User: How does this 78-residue minibinder sit on the Arc family DNA-binding protein from Rhizobium meliloti?

Starting design: SKKKAIKRLKKLEQKGLKNVELIIKSPKKTLKKYKKRLRKSKDSGKKKKLIKEIERNQRILDEHLEVSELMKEDLAAN

Target: MTERVQFKLMIPSDLKEALESAAHENRRSLSAEIIHRLSASIEADTAEKKEVDAAPLKDLDDAAESLSSINAKYEALLADAQAIHRAYTATMKKLLKDDKTS

This is the structural model for those sequences.
Amino acid sequence: MTERVQFKLMIPSDLKEALESAAHENRRSLSAEIIHRLSASIEADTAEKKEVDAAPLKDLDDAAESLSSINAKYEALLADAQAIHRAYTATMKKLLKDDKTS
Amino acid sequence: SKKKAIKRLKKLEQKGLKNVELIIKSPKKTLKKYKKRLRKSKDSGKKKKLIKEIERNQRILDEHLEVSELMKEDLAAN
Repeated sequence: MTERVQFKLMIPSDLKEALESAAHENRRSLSAEIIHRLSASIEADTAEKKEVDAAPLKDLDDAAESLSSINAKYEALLADAQAIHRAYTATMKKLLKDDKTS
Repeated sequence: SKKKAIKRLKKLEQKGLKNVELIIKSPKKTLKKYKKRLRKSKDSGKKKKLIKEIERNQRILDEHLEVSELMKEDLAAN
């Protein structure tokens, strides 16, 4: 049995009007509409957390392994880009310096 | 001939820069996804392995950004 307690807060009048309209559409009181929306928000947060935390051990290990595979590909591509840039810089230096030795 | 060699080098560098820019986009999306999953998990034992890979991904992204800046500067100078 859930005990109900009183709680006072000030909300923008536009928000109150929107909640009153939603409560009317859902055929319940303003208080019930607010409680429903707050409970649903908390349940959605809990369900999302449960999904991540309750995920099989393989899901977290699978995520790490998947990211490890992606990282290996990026490291290879980084090495290629660095090699291209080093070759560009070294060759450009050589070509520009030929004017000095002549 | 030297003018042609410089033109070919610039083309190669531009292609390399384009590839780096594509690589930068993919890790940004991936990193956001895995960081969100990490924030919501409380299993510290399994988090360690994923944290290491996220940190590795961040270092790779930082290195690609640095290379892309160097490539842009060199292309603009020439």

Reply: Its two helices lie along a mostly helical stretch of the target, from L57 to L95. They cover several leucines and the aromatic Y74 and Y88, with a polar cluster around target N71. Every structure and binding verdict here is computed, not measured. Each design is built on and compared with the reference, the best so far, and changes are always to the binder.

User: What about E13→Q + V20→P + I60→V? E13 contacts target H85 and Y88, V20 grazes A81, and I60 covers N71, Y74 and E75.

Reply: It ranks about level with the start. Q13 loses the hydrogen bond to target H85 and the shorter V60 leaves N71, apparently tolerable losses.

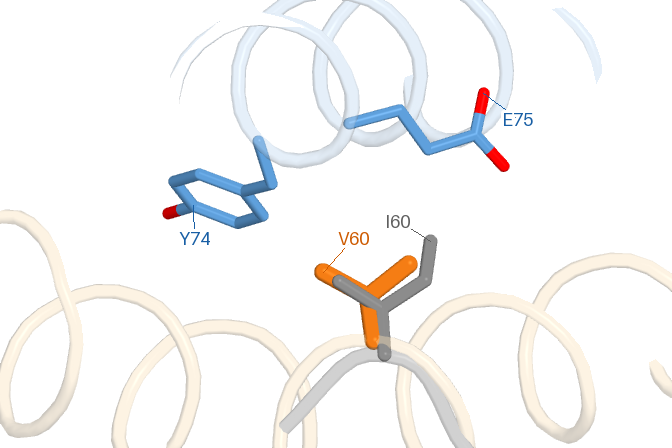
I60→V beside target Y74 and E75, with the old side chain gray, the new orange and target residues blue. Only one of the repeated predictions is pictured each time, with dashes for its possible hydrogen bonds; the description keeps to bonds found in a majority of the models.

User: And K10→R + K42→M + D74→E? K10 brushes target Y88, K42 has no steady partner, and D74 contacts H85 and Y88.

Reply: This is predicted to diminish binding. No reliable pose emerges, so contacts cannot explain why.

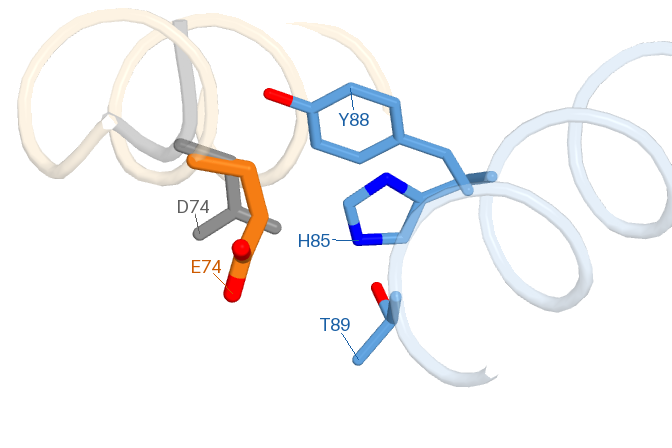
D74→E, overlaid on the earlier pose, near target H85, Y88 and T89.

User: What does E13→L + E53→N do? E13 hydrogen-bonds to target H85, and E53 to N71.

Reply: The ranking hardly moves. L13 rests against target H85 and Y88, while N53 trades one bond to N71 for one to the backbone of A64, perhaps an even exchange.

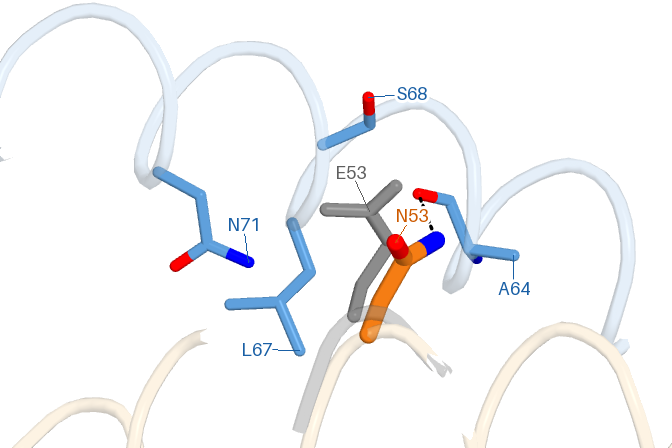
E53→N among target A64, L67, S68 and N71.

User: How about I6→L + N78→L? I6 lies against target M92 and L95, and N78 hydrogen-bonds to Y88.

Reply: The pair is computed to be roughly neutral. L6 keeps both partners and L78 meets target Y88 and M92, so nonpolar contact may offset the lost bond.

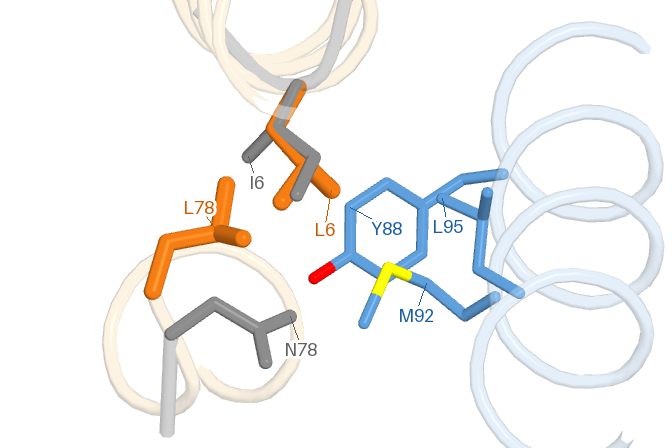
I6→L + N78→L with target Y88, M92 and L95.

User: And R56→D + L75→Y? R56 hydrogen-bonds to target S68 and forms a salt bridge with E75; binder L75 skims target Y88.

Reply: It ranks lower, without a dependable pose. Aspartate might repel target E75, though the tyrosine could also contribute.

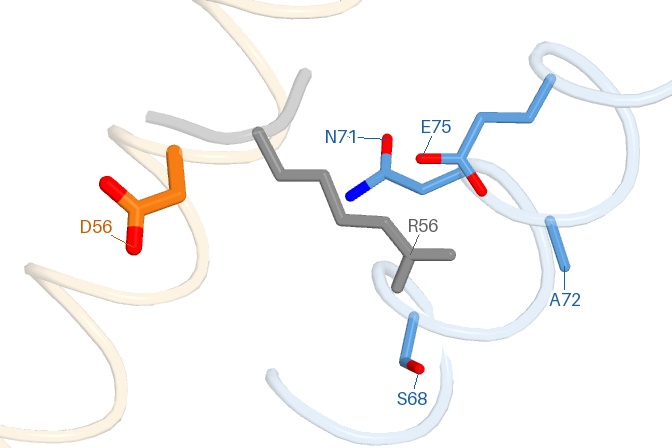
R56→D, overlaid on the earlier pose, near target S68, N71 and E75.

User: What of R37→K + E53→D + D74→H? R37 grazes target D59, L60 and A63; E53 bonds to N71, and D74 to H85.

Reply: This design is far inferior by the score, and its placement is uncertain. Disturbing two polar sites together is one possible cause.

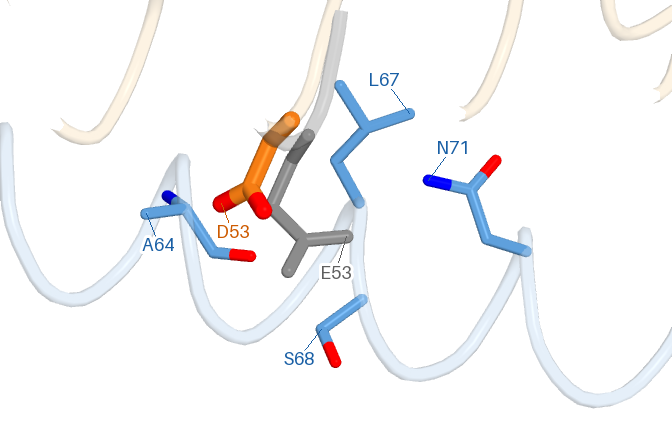
E53→D, overlaid on the earlier pose, near target L67, S68 and N71.

User: How does A5→E + I23→T fare? A5 brushes target L95, and I23 meets Y74 and L77.

Reply: Predicted binding is about unchanged, so the start remains the reference. T23 keeps target Y74 but loses L77, suggesting that contact is dispensable.

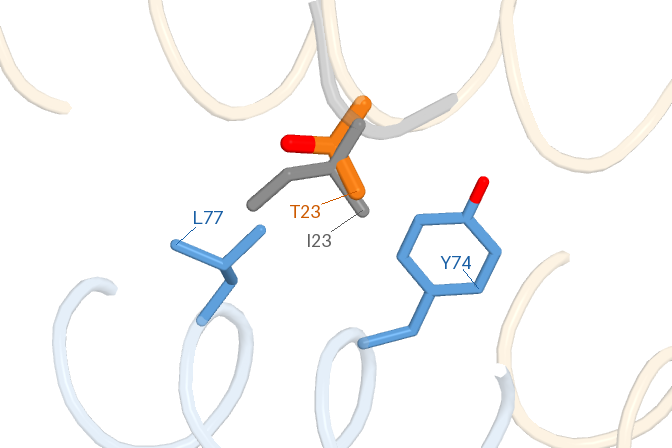
I23→T beside target Y74 and L77.

User: And L9→A + N57→L? L9 touches target Y88 and T91; N57 touches L67 and hydrogen-bonds to N71.

Reply: It ranks higher and becomes the reference. A9 retains target Y88, while binder L57, S26 and T30 gain contacts with target Y74. Enclosing that ring may help, but neither change is isolated.

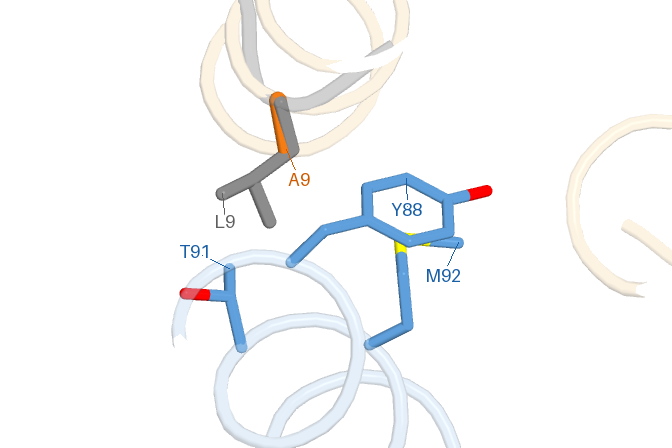
L9→A near target Y88, T91 and M92.

User: From there, what about E13→T + I23→W? E13 contacts target H85 and Y88, and I23 now meets only L77.

Reply: The two designs rank about equally. W23 spans target Y74, L77 and L78, while T13 loses H85, so gain and loss may cancel.

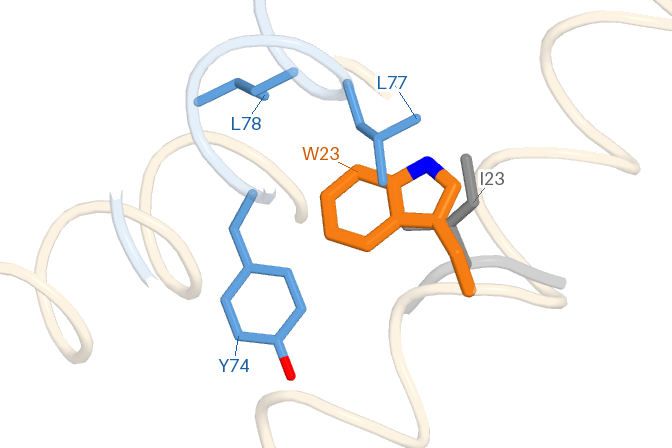
I23→W beside target Y74, L77 and L78.

User: And I6→Y + P27→F + L50→M? I6 meets target M92 and L95, P27 meets Y74, and L50 covers A63 and A64.

Reply: The set is computed to be unfavorable. All three keep their partners and M50 adds target L60, but binder R56 loses its bond to S68. The added bulk may shift the fit, though the contacts give no clear explanation.

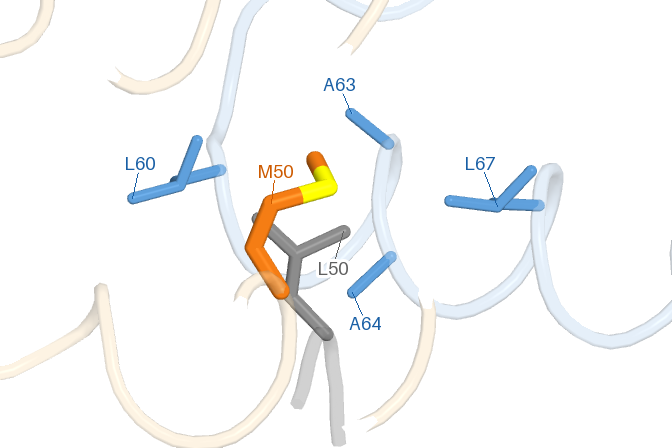
L50→M among target L60, A63, A64 and L67.

User: What does E13→H + R37→K + D74→A do? Both acidic residues hydrogen-bond to target H85, and R37 skims A54, L60 and A63.

Reply: By the score, it is about a tie. H13 bonds to target H85 and touches I84 and Y88, while A74 rests on Y88. Neither acid seems essential.

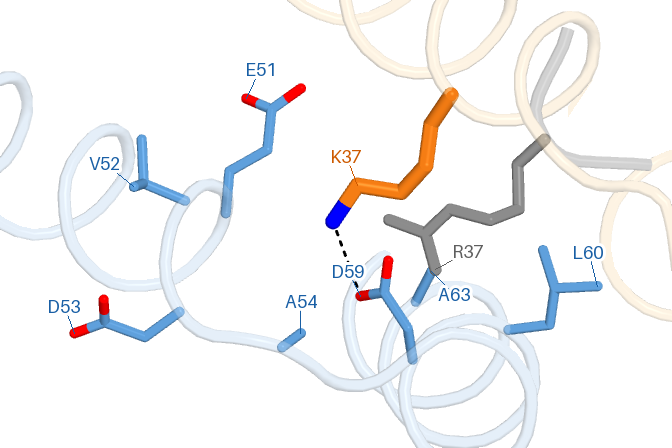
R37→K near target A54, D59, L60 and A63.

User: How about E53→N + H64→E + M71→Q? E53 bonds to target N71, H64 touches L78, and M71 touches H85.

Reply: It ranks far lower, with no trustworthy pose. Since N53 is tolerated in an earlier design, suspicion falls on the charge beside target L78, the loss of methionine, or the combination.

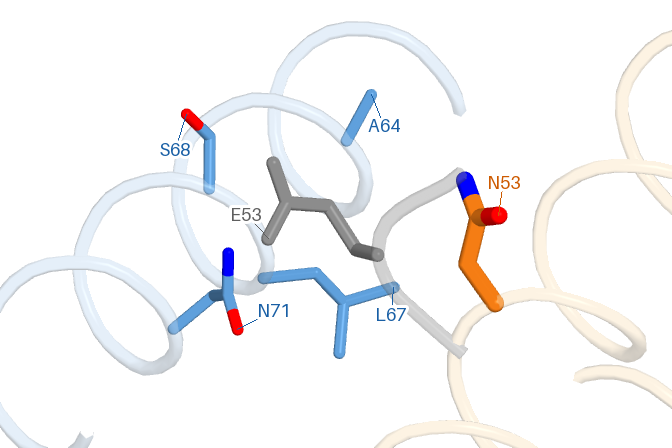
E53→N with target A64, L67, S68 and N71.

User: And Y34→H + I60→S + M71→S? Y34 lies on target A63 and L67, I60 on N71, Y74 and E75, and M71 on H85.

Reply: These changes are predicted to diminish binding sharply. The pose is unresolved, but three smaller, more polar side chains plausibly remove too much packing.

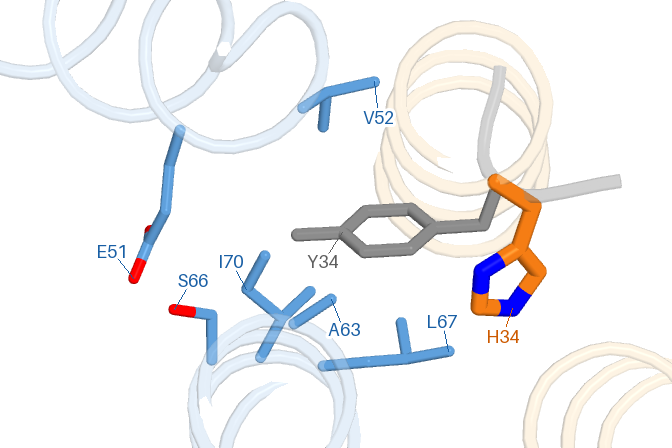
Y34→H, overlaid on the earlier pose, near target A63, S66, L67 and I70.

User: What of P27→W + I54→Y + I60→N? P27 and I60 both touch target Y74, and I54 grazes L67.

Reply: The result is computed to be strongly unfavorable. W27 keeps target Y74 and Y54 stays peripheral, while N60 hydrogen-bonds to N71 and E75 but leaves Y74. Those bonds may poorly replace nonpolar packing, or the new rings may fit badly.

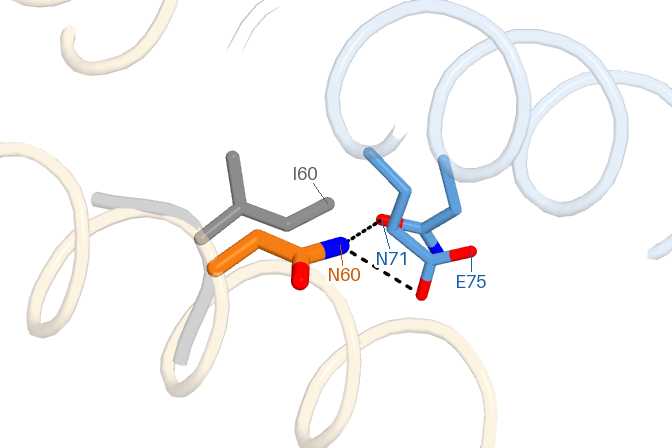
I60→N beside target N71 and E75.

User: And E53→N + I60→F + H64→Y? E53 and I60 share target N71, I60 also covers Y74 and E75, and H64 meets L78.

Reply: It is much inferior by the score and cannot be placed reliably. Two larger rings a helical turn apart could crowd the interface.

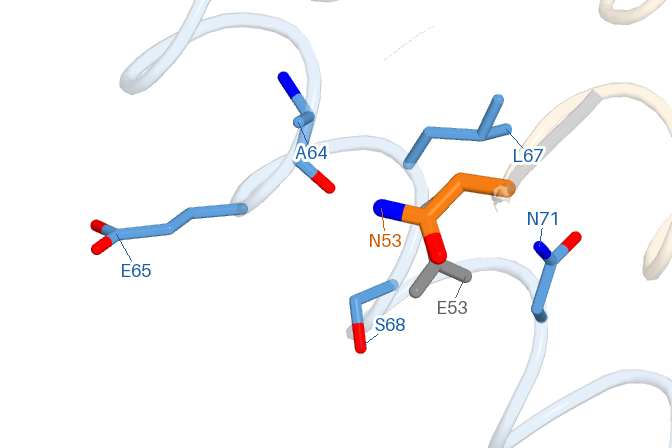
E53→N, overlaid on the earlier pose, near target A64, L67, S68 and N71.

User: How does E13→H + P27→I + E63→Q fare? E13 contacts target H85 and Y88, P27 meets Y74, and E63 meets L78.

Reply: It is predicted to boost binding and becomes the reference. Each new residue keeps those packing partners, and binder I23 regains target Y74. Isoleucine may suit the helix better than proline, and shedding two negative charges may suit this acidic stretch of the target, but the effects are not separated.

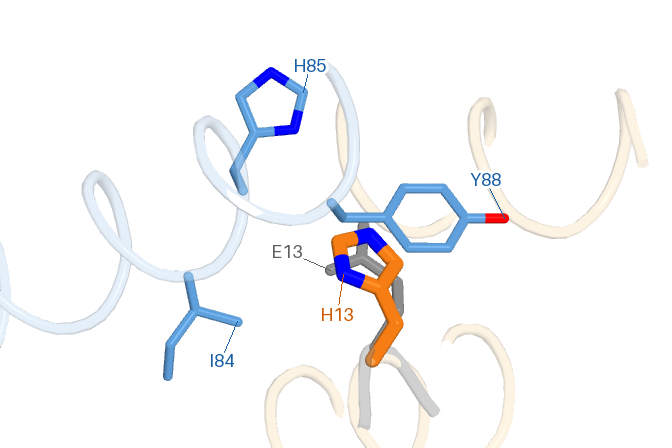
E13→H beside target I84, H85 and Y88.

User: And Y34→F + V67→T + D74→A? Y34 hydrogen-bonds to target S66, V67 touches A81 and Q82, and D74 bonds to H85.

Reply: This design is superior by the score and is carried forward. F34 gives up the bond but adds target L57 and I70 to A63 and L67. T67 keeps target A81, A74 rests on Y88, and binder H13 now bonds to H85. Phenylalanine plausibly suits its nonpolar patch, though no single change can take the credit.

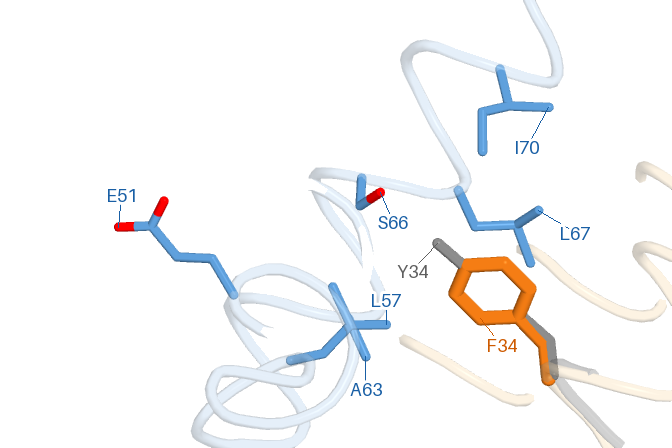
Y34→F among target L57, A63, S66, L67 and I70.

User: Which design is best overall, and what does this target want?

Reply: That last design, which ranks far higher than the start and has a confidently predicted interface. It carries L9→A + E13→H + P27→I + Y34→F + N57→L + E63→Q + V67→T + D74→A.

Final design: SKKKAIKRAKKLHQKGLKNVELIIKSIKKTLKKFKKRLRKSKDSGKKKKLIKEIERLQRILDQHLETSELMKEALAAN

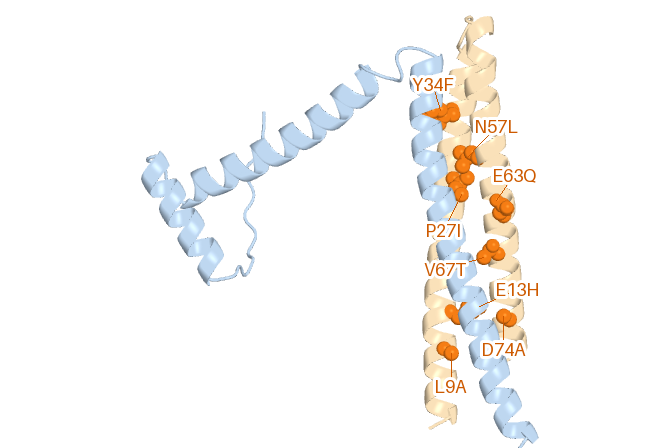
The final complex, with the target pale blue, the binder pale orange and changed side chains as orange spheres.

The predictions favor aliphatic side chains around target Y74, supplied by binder I23, I27, L57 and I60. They also favor nonpolar cover at both ends, with binder F34 and L50 near target A63, and binder I6 on target M92 and L95. Polar residues remain where they have partners: binder E53 with target N71, R56 with S68 and E75, and H13 with H85. Alanine suffices at binder positions 9 and 74, beside target Y88.

They disfavor designs with an acid at binder position 56 or 64, a polar residue at 60 or 71, or large aromatics at 27 or at 60 and 64 together. Each of those comes with other changes, so these cautions are inferences. Extra hydrogen bonds alone do not ensure stronger predicted binding.